The target is a DUF3284 domain-containing protein from Erysipelotrichaceae.

Target sequence: MEITKLLRGKKETCYHIFIESVLADINANSEDGKVYTETDLHPGFTYYKKLQTKMGKAGRVKVELAQLVPNEVYVAKFYSAQGVNTVSYHLEDEDDDLFGITYSEDFVSDKTSKNLNFSLMSKLYARSSKKKMNLMLNQLQALVDSQE

Starting nanobody (VHH), numbered sequentially rather than by an antibody scheme: QVQLQESGGGLVQAGGSLRLSCAASGRTSLIVAMGWFRKAPGKEREFVAAIDLPLGTTYYADSVKGRFAFSRDNAKNTVYLQMNSLKPEDTAVYYCVAMFFLGESPREESSYIYWGQGTQVTVSS

A model of the two together, with the target as the first chain:
Amino acid sequence: MEITKLLRGKKETCYHIFIESVLADINANSEDGKVYTETDLHPGFTYYKKLQTKMGKAGRVKVELAQLVPNEVYVAKFYSAQGVNTVSYHLEDEDDDLFGITYSEDFVSDKTSKNLNFSLMSKLYARSSKKKMNLMLNQLQALVDSQE
Amino acid sequence: QVQLQESGGGLVQAGGSLRLSCAASGRTSLIVAMGWFRKAPGKEREFVAAIDLPLGTTYYADSVKGRFAFSRDNAKNTVYLQMNSLKPEDTAVYYCVAMFFLGESPREESSYIYWGQGTQVTVSS
Repeated sequence: MEITKLLRGKKETCYHIFIESVLADINANSEDGKVYTETDLHPGFTYYKKLQTKMGKAGRVKVELAQLVPNEVYVAKFYSAQGVNTVSYHLEDEDDDLFGITYSEDFVSDKTSKNLNFSLMSKLYARSSKKKMNLMLNQLQALVDSQE
Repeated sequence: QVQLQESGGGLVQAGGSLRLSCAASGRTSLIVAMGWFRKAPGKEREFVAAIDLPLGTTYYADSVKGRFAFSRDNAKNTVYLQMNSLKPEDTAVYYCVAMFFLGESPREESSYIYWGQGTQVTVSS
């Protein structure tokens, strides 16, 4: 699933927003008491994100920053019992006041033969995901505007 | 590294009003939404109200719509919840919440990574 948009502003501002957002998530999930900063981040960096269930029991997802190319590429992978979800941002200069952003999301599982119920839920979530992507891009444009 | 400080809770008679405040401090420039959840005894935590800060859109639970009004003071990084026509069923601990994640629903509890300590609201008959 993929969407491409033109945004007003600089791709450098957009990349900075991604980095600050992931640092907030890393530090909210930190178990070692360390406060992580941008200098700690590199391709292959991993952390664990705790998931709460209704019963209060924690599950977890391993998050990997699979690619970090400053101002150009941000790729994260989410490893769970259900499979691997990959989220990718690609940024390209267009004009002095515009940049292109390509957002993509992909999911890979070894349990496709057991996906009857997943197939139905995937249809519902895929529609929600397009709405989520459009909301995300609108919020991102407003954040870029506020920081330039 | 955001801290949320609630204030304005208390005891009020049914039909009365309270105004909740939540001040955010720390790294606040990337907060995407702020809002309120509440927990009543014997009930699950439920959504009350939120604002999408970049876009200015407000959201309300059906049970409070028309009675509660959200507002903000961007200069102070503070949001307010004006609660009017209070009912005994509004009795709960109210939590201020904030999220950084783009594209997440302001109505979903799992979208929020910063939570205040809560303020008690008690509505007596």

All structures and binding effects described here were predicted by computer, and none was measured.

The first variant combined D52E, G103L and Y114F, and it ranked worse than the starting sequence. The binder's Asp52 in CDR2 and the backbone of its Gly103 in CDR3 had both hydrogen-bonded to the target's Gln139. Both bonds disappeared as the nanobody took up a different pose, with Leu103 against the target's Phe18, Tyr74 and Tyr89 and its backbone bonded to Ser21. Neither Glu52 nor Phe114 held a lasting contact. The new aromatic neighbors apparently did not make up for the losses, and the starting design remained the parent sequence.

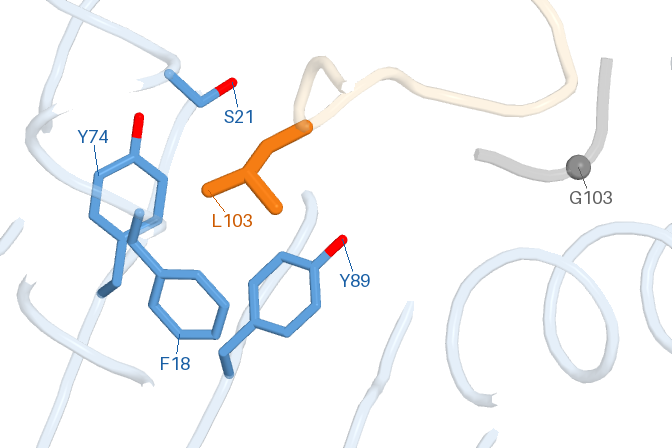
G103L near target Phe18, Ser21, Tyr74 and Tyr89, with the old binder laid onto the new pose; in the close-ups, old side chains are gray, new ones orange and target residues blue. Only one of the repeated predictions is pictured each time, with dashes for its possible hydrogen bonds; only those that persist from model to model count as bonds in the text.

With L55F, L102F and G103P, the predicted effect was negative. In CDR2, Phe55 kept leucine's contacts with the target's Asn138 and Gln139. In CDR3, Leu102 had rested against target Met136, Gln139 and Leu140, whereas Phe102 lay by Ser21 and Asp25 in a shifted pose. Pro103 lost the bond to Gln139 and met the same aromatic cluster as Leu103 had. Pulling the loop away from Gln139 may have been the cost.

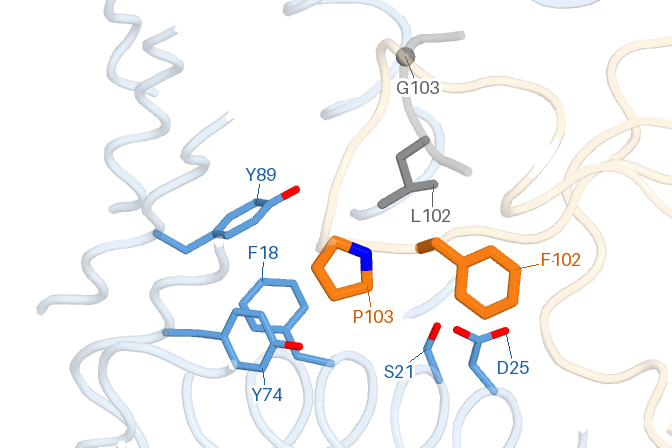
L102F and G103P with target Phe18, Ser21, Asp25, Tyr74 and Tyr89, the old binder laid onto the new pose.

A variant carrying L30I, D52E and F100W underperformed by a wide margin in silico. The binder's Leu30 in CDR1 had touched the target's Glu20, Asp52 had bonded to Gln139, and Phe100 in CDR3 had covered Ala24. The variant could not be placed reliably, so there were no new contacts to interpret. D52E had now appeared in two poorer variants, though never alone.

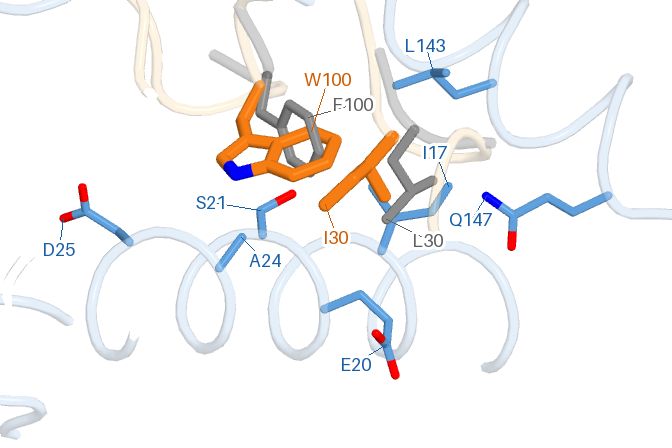
L30I and F100W with target Ile17, Glu20, Ser21, Ala24, Asp25, Leu143 and Gln147.

L30R on its own ranked worse. The binder's Arg30 kept leucine's contact with the target's Glu20, reached Ile17, and hydrogen-bonded to His16 and Gln147. These additions did not explain the decline. One possibility is that a second positive charge offered little where the binder's Arg27 already formed a salt bridge with Glu20.

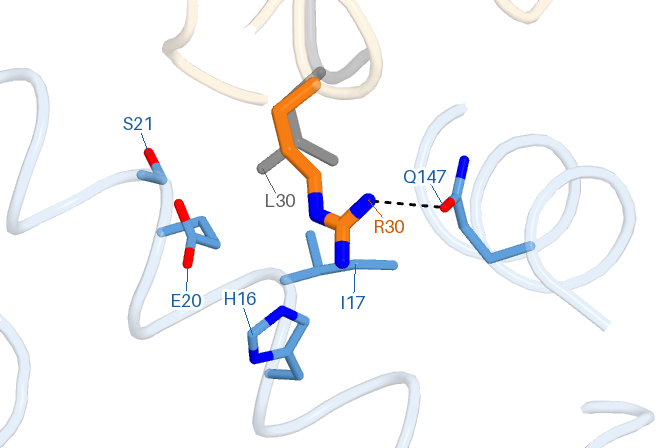
L30R among target His16, Ile17, Glu20, Ser21 and Gln147.

Together, S29G, F101L and L102V had a strongly negative predicted effect. Ser29 in CDR1 had only grazed the target's Leu143 and Gln147, but Phe101 had leaned on Asp25 and Leu102 on Met136, Gln139 and Leu140. No dependable binding arrangement emerged. Shrinking two adjacent hydrophobic side chains could have hollowed out the interface, although a more flexible CDR1 might also have contributed.

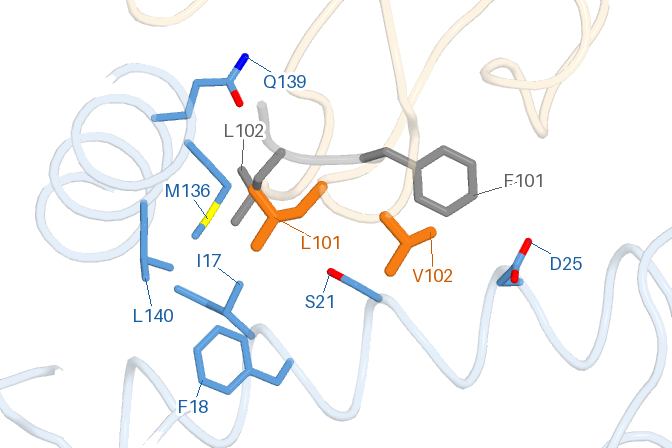
F101L and L102V with target Ile17, Phe18, Ser21, Asp25, Met136, Gln139 and Leu140.

The single mutation P54E underperformed the parent sequence in silico. The binder's Pro54 in CDR2 had sat against the target's Leu143, and with glutamate there the pose became uncertain. A charged side chain probably suited this nonpolar spot poorly, and the loop may also have missed proline's rigidity.

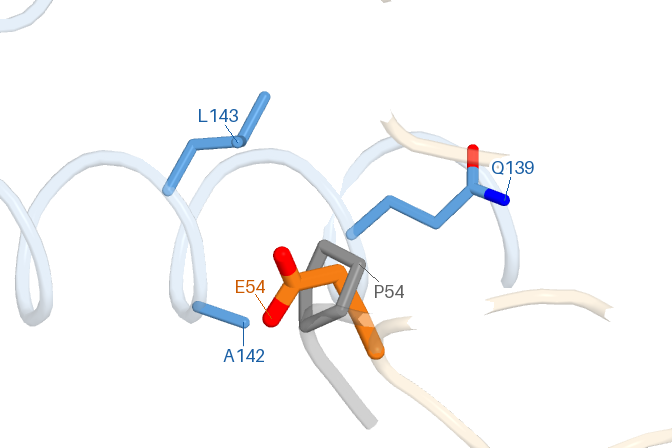
P54E beside target Gln139, Ala142 and Leu143.

Pairing F101L with P106I gave a variant that ranked worse. Instead of the target's Asp25, Leu101 contacted Phe18, Met136, Gln139, Leu140 and Leu143, a largely hydrophobic set that would seem to suit it. The binder's Pro54 gained Ala142, while its Leu55 lost Gln139. Position 106 had no persistent contact with either side chain, so any harm from removing that proline presumably came through the shape of CDR3.

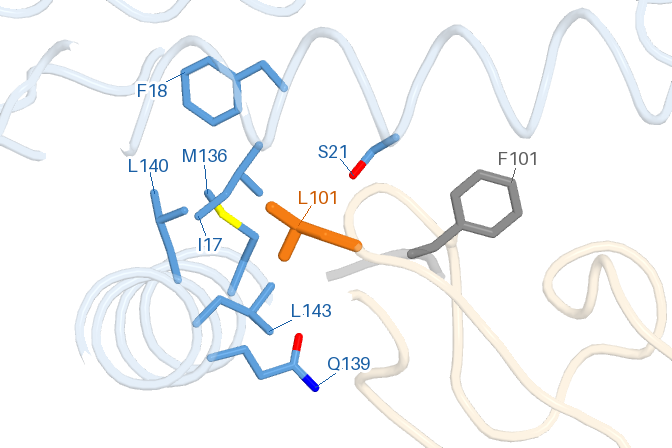
F101L with target Ile17, Phe18, Ser21, Met136, Gln139, Leu140 and Leu143.

The combination of F100V, G103N and Y114F outperformed the parent sequence in silico. Val100 kept the contact with the target's Ala24 and added Ser21. Asn103 gave up glycine's bond to Gln139 and only brushed target Val87, Tyr89, Tyr103, Lys132 and Met136, while position 114 stayed marginal. Elsewhere, the backbone of the binder's Phe101 bonded to Ser21, and its Leu102 and Ile113 gained Asp25. The smaller valine may have let CDR3 settle closer to this helix, but no mutation was isolated. All three entered the new parent sequence.

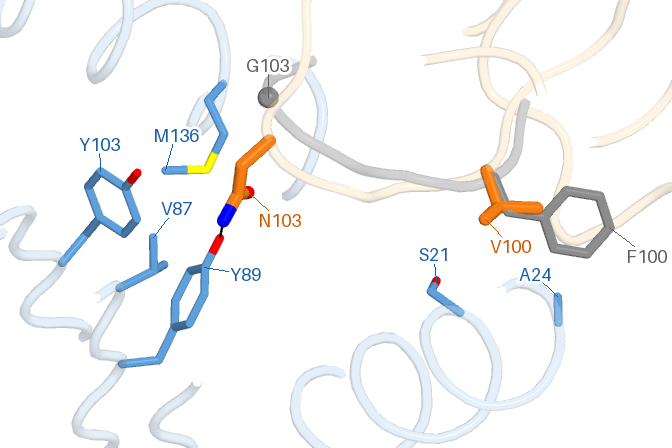
G103N and F100V with target Ser21, Ala24, Val87, Tyr89, Tyr103 and Met136, the old binder laid onto the new pose.

Introducing L30F, S110T and I113L produced a far worse ranking. In the parent sequence, Leu30 had met the target's Glu20, Ser110 in CDR3 had met Leu51, and Ile113 had spanned Ala24, Asp25 and Ala28. The variant had no trustworthy pose. Each mutation changed the bulk or branching of a contacting side chain, and any of them could have spoiled the fit.

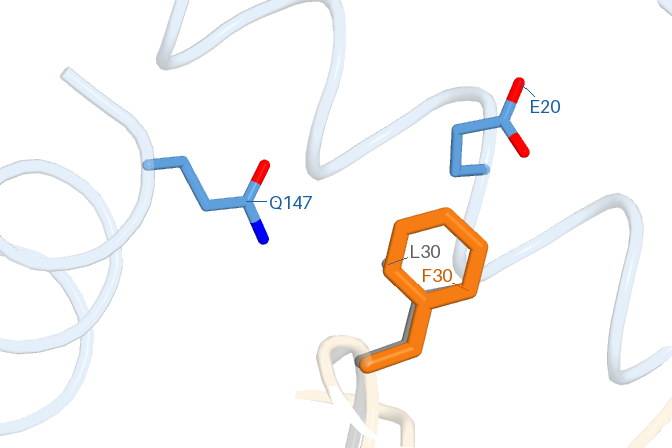
L30F near target Glu20 and Gln147, with the variant laid onto the earlier design's pose.

For L102H with N103Q, the predicted effect was negative. Leu102 had been lying against the target's Ser21 and Asp25, but the more polar histidine only skimmed Ser21 and Met136. Gln103 reached into the target's Phe18, Tyr74 and Tyr89 cluster, hydrogen-bonding with those residues and Ser21. The pose shifted, and the binder's Val100 lost Ala24. As with leucine and proline at position 103, engaging that cluster accompanied a displaced binder and a poorer result.

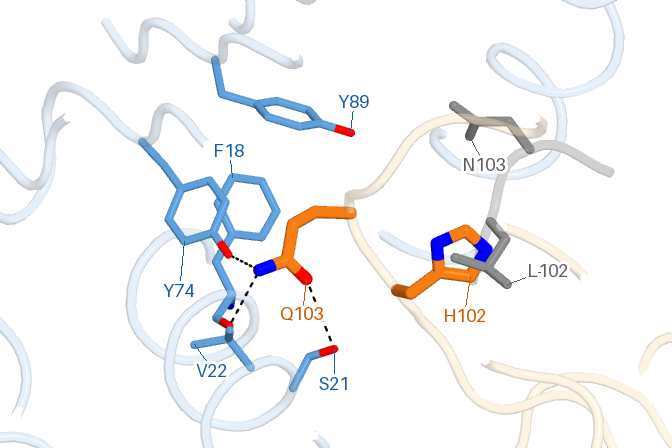
N103Q and L102H with target Phe18, Ser21, Val22, Tyr74 and Tyr89, the old binder laid onto the new pose.

E109L, together with the reversion F114Y, ranked better. Glu109 in CDR3 had hardly reached the target's Gln52, whereas leucine nestled against Gln52 and Thr53. The binder's framework Arg45 gained hydrogen bonds to Gln52 and the Lys54 backbone, and the Val100 backbone bonded to Ser21, although Val32 lost Leu143 and Phe101 lost Ile17 and Phe18. Position 114 remained peripheral, which suggested leucine as the likelier contributor without proving it. This variant became the parent sequence.

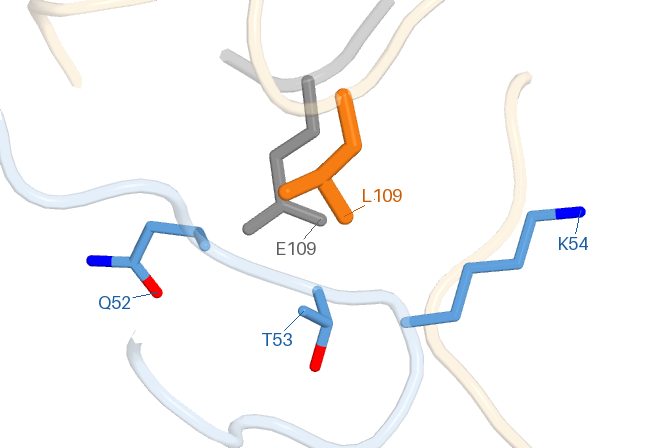
E109L alongside target Gln52, Thr53 and Lys54.

P54V alone underperformed in silico. Valine retained the contact that Pro54 now made with the target's Gln139 and added Ala142, and the binder's Val32 and Phe101 also picked up contacts. However, Asp52 no longer rested against Gln139, Val100 lost its backbone bond to Ser21, and Phe101 left Ser21. Since both a charged and a nonpolar replacement had fared worse, proline's hold on the loop shape was probably what mattered.

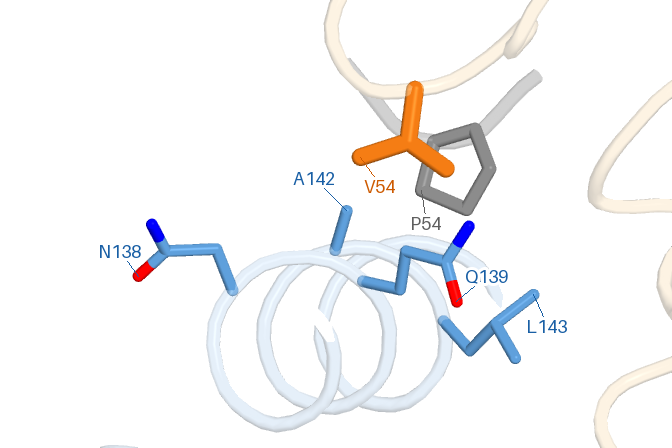
P54V with target Asn138, Gln139, Ala142 and Leu143.

The predicted effect of S110N was positive. The binder's Ser110 had been at the fringe of the target's Leu51 and Gln52, while the longer asparagine lay against Leu51 and hydrogen-bonded to the Gln52 backbone. An amide is a natural partner for a strand's exposed backbone. That gain seemed to outweigh the binder's lost contacts between Glu44 and target Met55, Arg45 and target Lys54, and Leu109 and target Thr53. Asn110 joined the parent sequence.

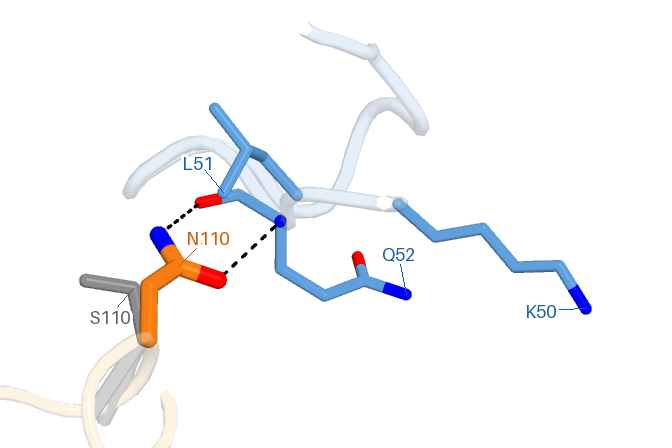
S110N next to target Lys50, Leu51 and Gln52.

A variant with L55F and N110P ranked far worse. Leu55 had contacted the target's Asn138 and Gln139, and Asn110 had held Leu51 and Gln52, but the variant yielded no credible pose. Proline cannot donate a hydrogen bond and restricts the backbone, making it the likelier cause. Phe55 had kept its contacts earlier, though it could not be cleared.

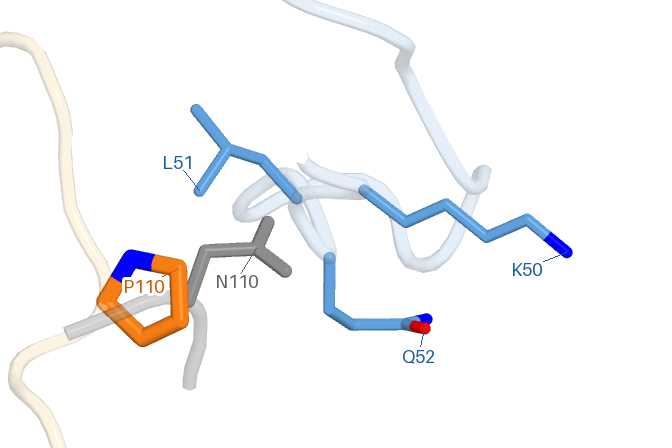
N110P next to target Lys50, Leu51 and Gln52.

L55M left the ranking essentially unchanged. Methionine kept the target's Gln139 but lost Asn138. Elsewhere, the binder's Asn103 hydrogen-bonded to the target's Tyr103, and both Asn103 and Glu104 touched the target's Tyr125. The position appeared to tolerate another flexible hydrophobic side chain, and leucine was retained.

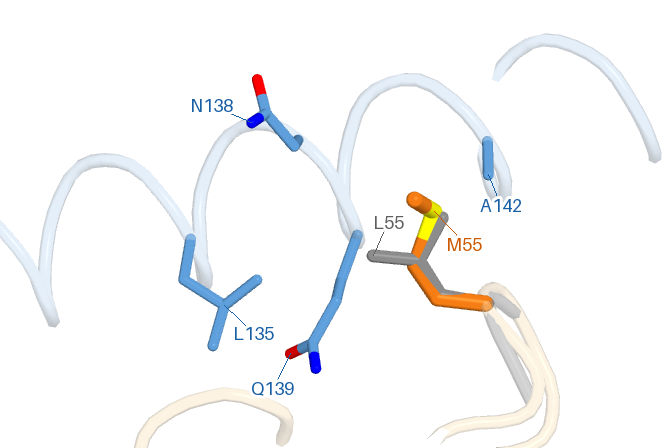
L55M with target Leu135, Asn138, Gln139 and Ala142.

With L109I and Y114T, the design underperformed severely in silico. Leu109 had rested on the target's Gln52, Tyr114 had only just reached Ala24, and the variant could not be positioned with any certainty. Both new residues branch close to the backbone, which may have distorted CDR3. Tyr114 could also have been supporting the nanobody's own structure.

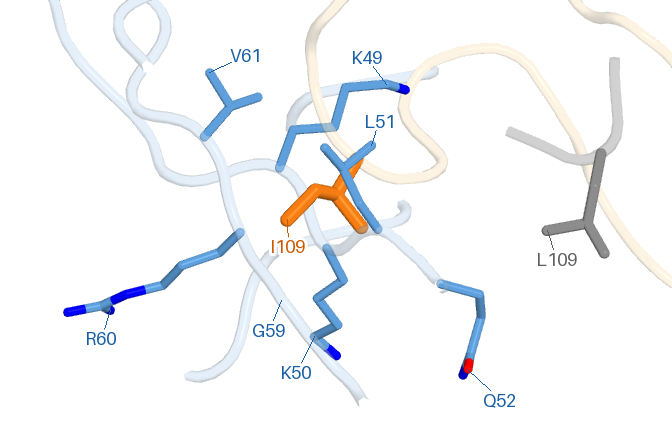
L109I with target Lys49, Lys50, Leu51, Gln52, Gly59, Arg60 and Val61, the variant laid onto the earlier design's pose.

N103D combined with L109M ranked worse. Met109 preserved the contact with the target's Gln52, but Asp103 lost asparagine's contact with the target's Tyr103 and found no stable substitute. The binder's Val100 lost its bond to Ser21, and Phe101 came away from Ser21 and Val22, despite gains by Leu30 and Val32. A negative charge at position 103 may have unsettled the loop, although the two mutations were not separated.

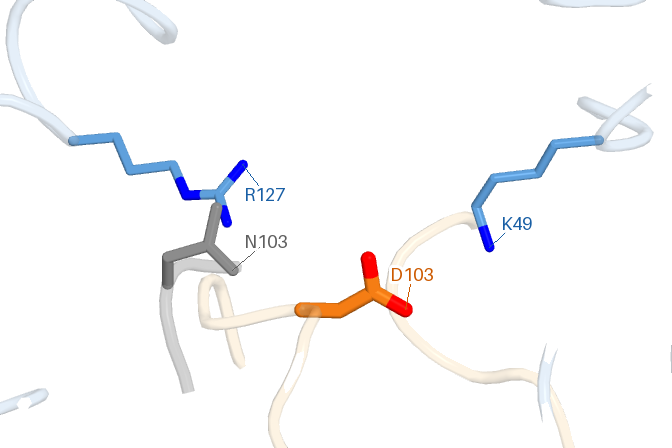
N103D with target Lys49 and Arg127, the old binder laid onto the new pose.

The best design overall was the parent sequence established by S110N. It carried F100V, G103N, E109L and S110N, ranked far better than the start, and had a confidently predicted interface.

Final sequence: QVQLQESGGGLVQAGGSLRLSCAASGRTSLIVAMGWFRKAPGKEREFVAAIDLPLGTTYYADSVKGRFAFSRDNAKNTVYLQMNSLKPEDTAVYYCVAMVFLNESPRELNSYIYWGQGTQVTVSS

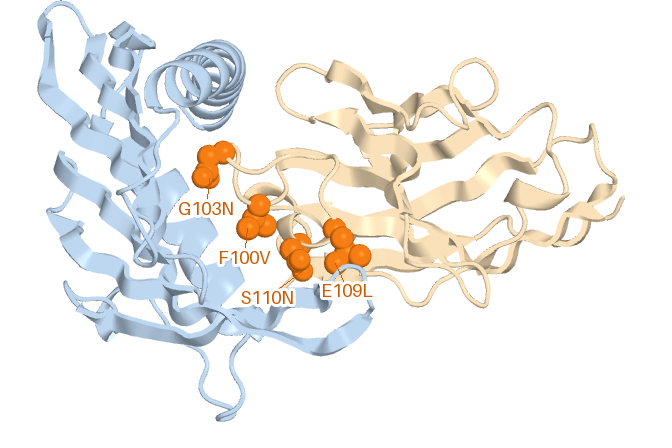
The whole final complex, with the target pale blue, the binder pale orange and the side chains that differ from the start as orange spheres.

Overall, the predictions favored a hydrophobic CDR3 seated against the target's helices. The binder's compact Val100 covered Ser21 and Ala24 and bonded to Ser21 through its backbone, aromatic Phe101 met Ser21, Val22 and Asp25, and Ile113 spanned Ala24, Asp25 and Ala28. Leu102 lay against target Met136, Gln139 and Leu140, and the small, neutral Asn103 touched the target's Tyr103. Along the target's Leu51 and Gln52, the preferred pair was leucine at binder position 109 and a hydrogen-bonding asparagine at 110, the latter being the only gain traced to a single mutation.

Around the target's Gln139, the predictions favored keeping the binder's Asp52 as a hydrogen-bond partner, rigid Pro54, and leucine or methionine at 55. At the target's Glu20, the best design retained the Arg27 salt bridge and the nonpolar Leu30, while framework Glu44 touched the target's Lys54.

The clearest changes to avoid were replacing the binder's Pro54 and putting arginine at 30. Evidence from combined mutations also argued against glutamate at 52, replacing Phe101 or Leu102, aspartate at 103, proline at 110, and branching near the backbone at 109 and 114 together. Drawing position 103 toward the target's Phe18, Tyr74 and Tyr89 repeatedly accompanied a worse ranking, and extra contacts often failed to improve predicted binding when established ones around Ser21, Ala24 or Gln139 were lost.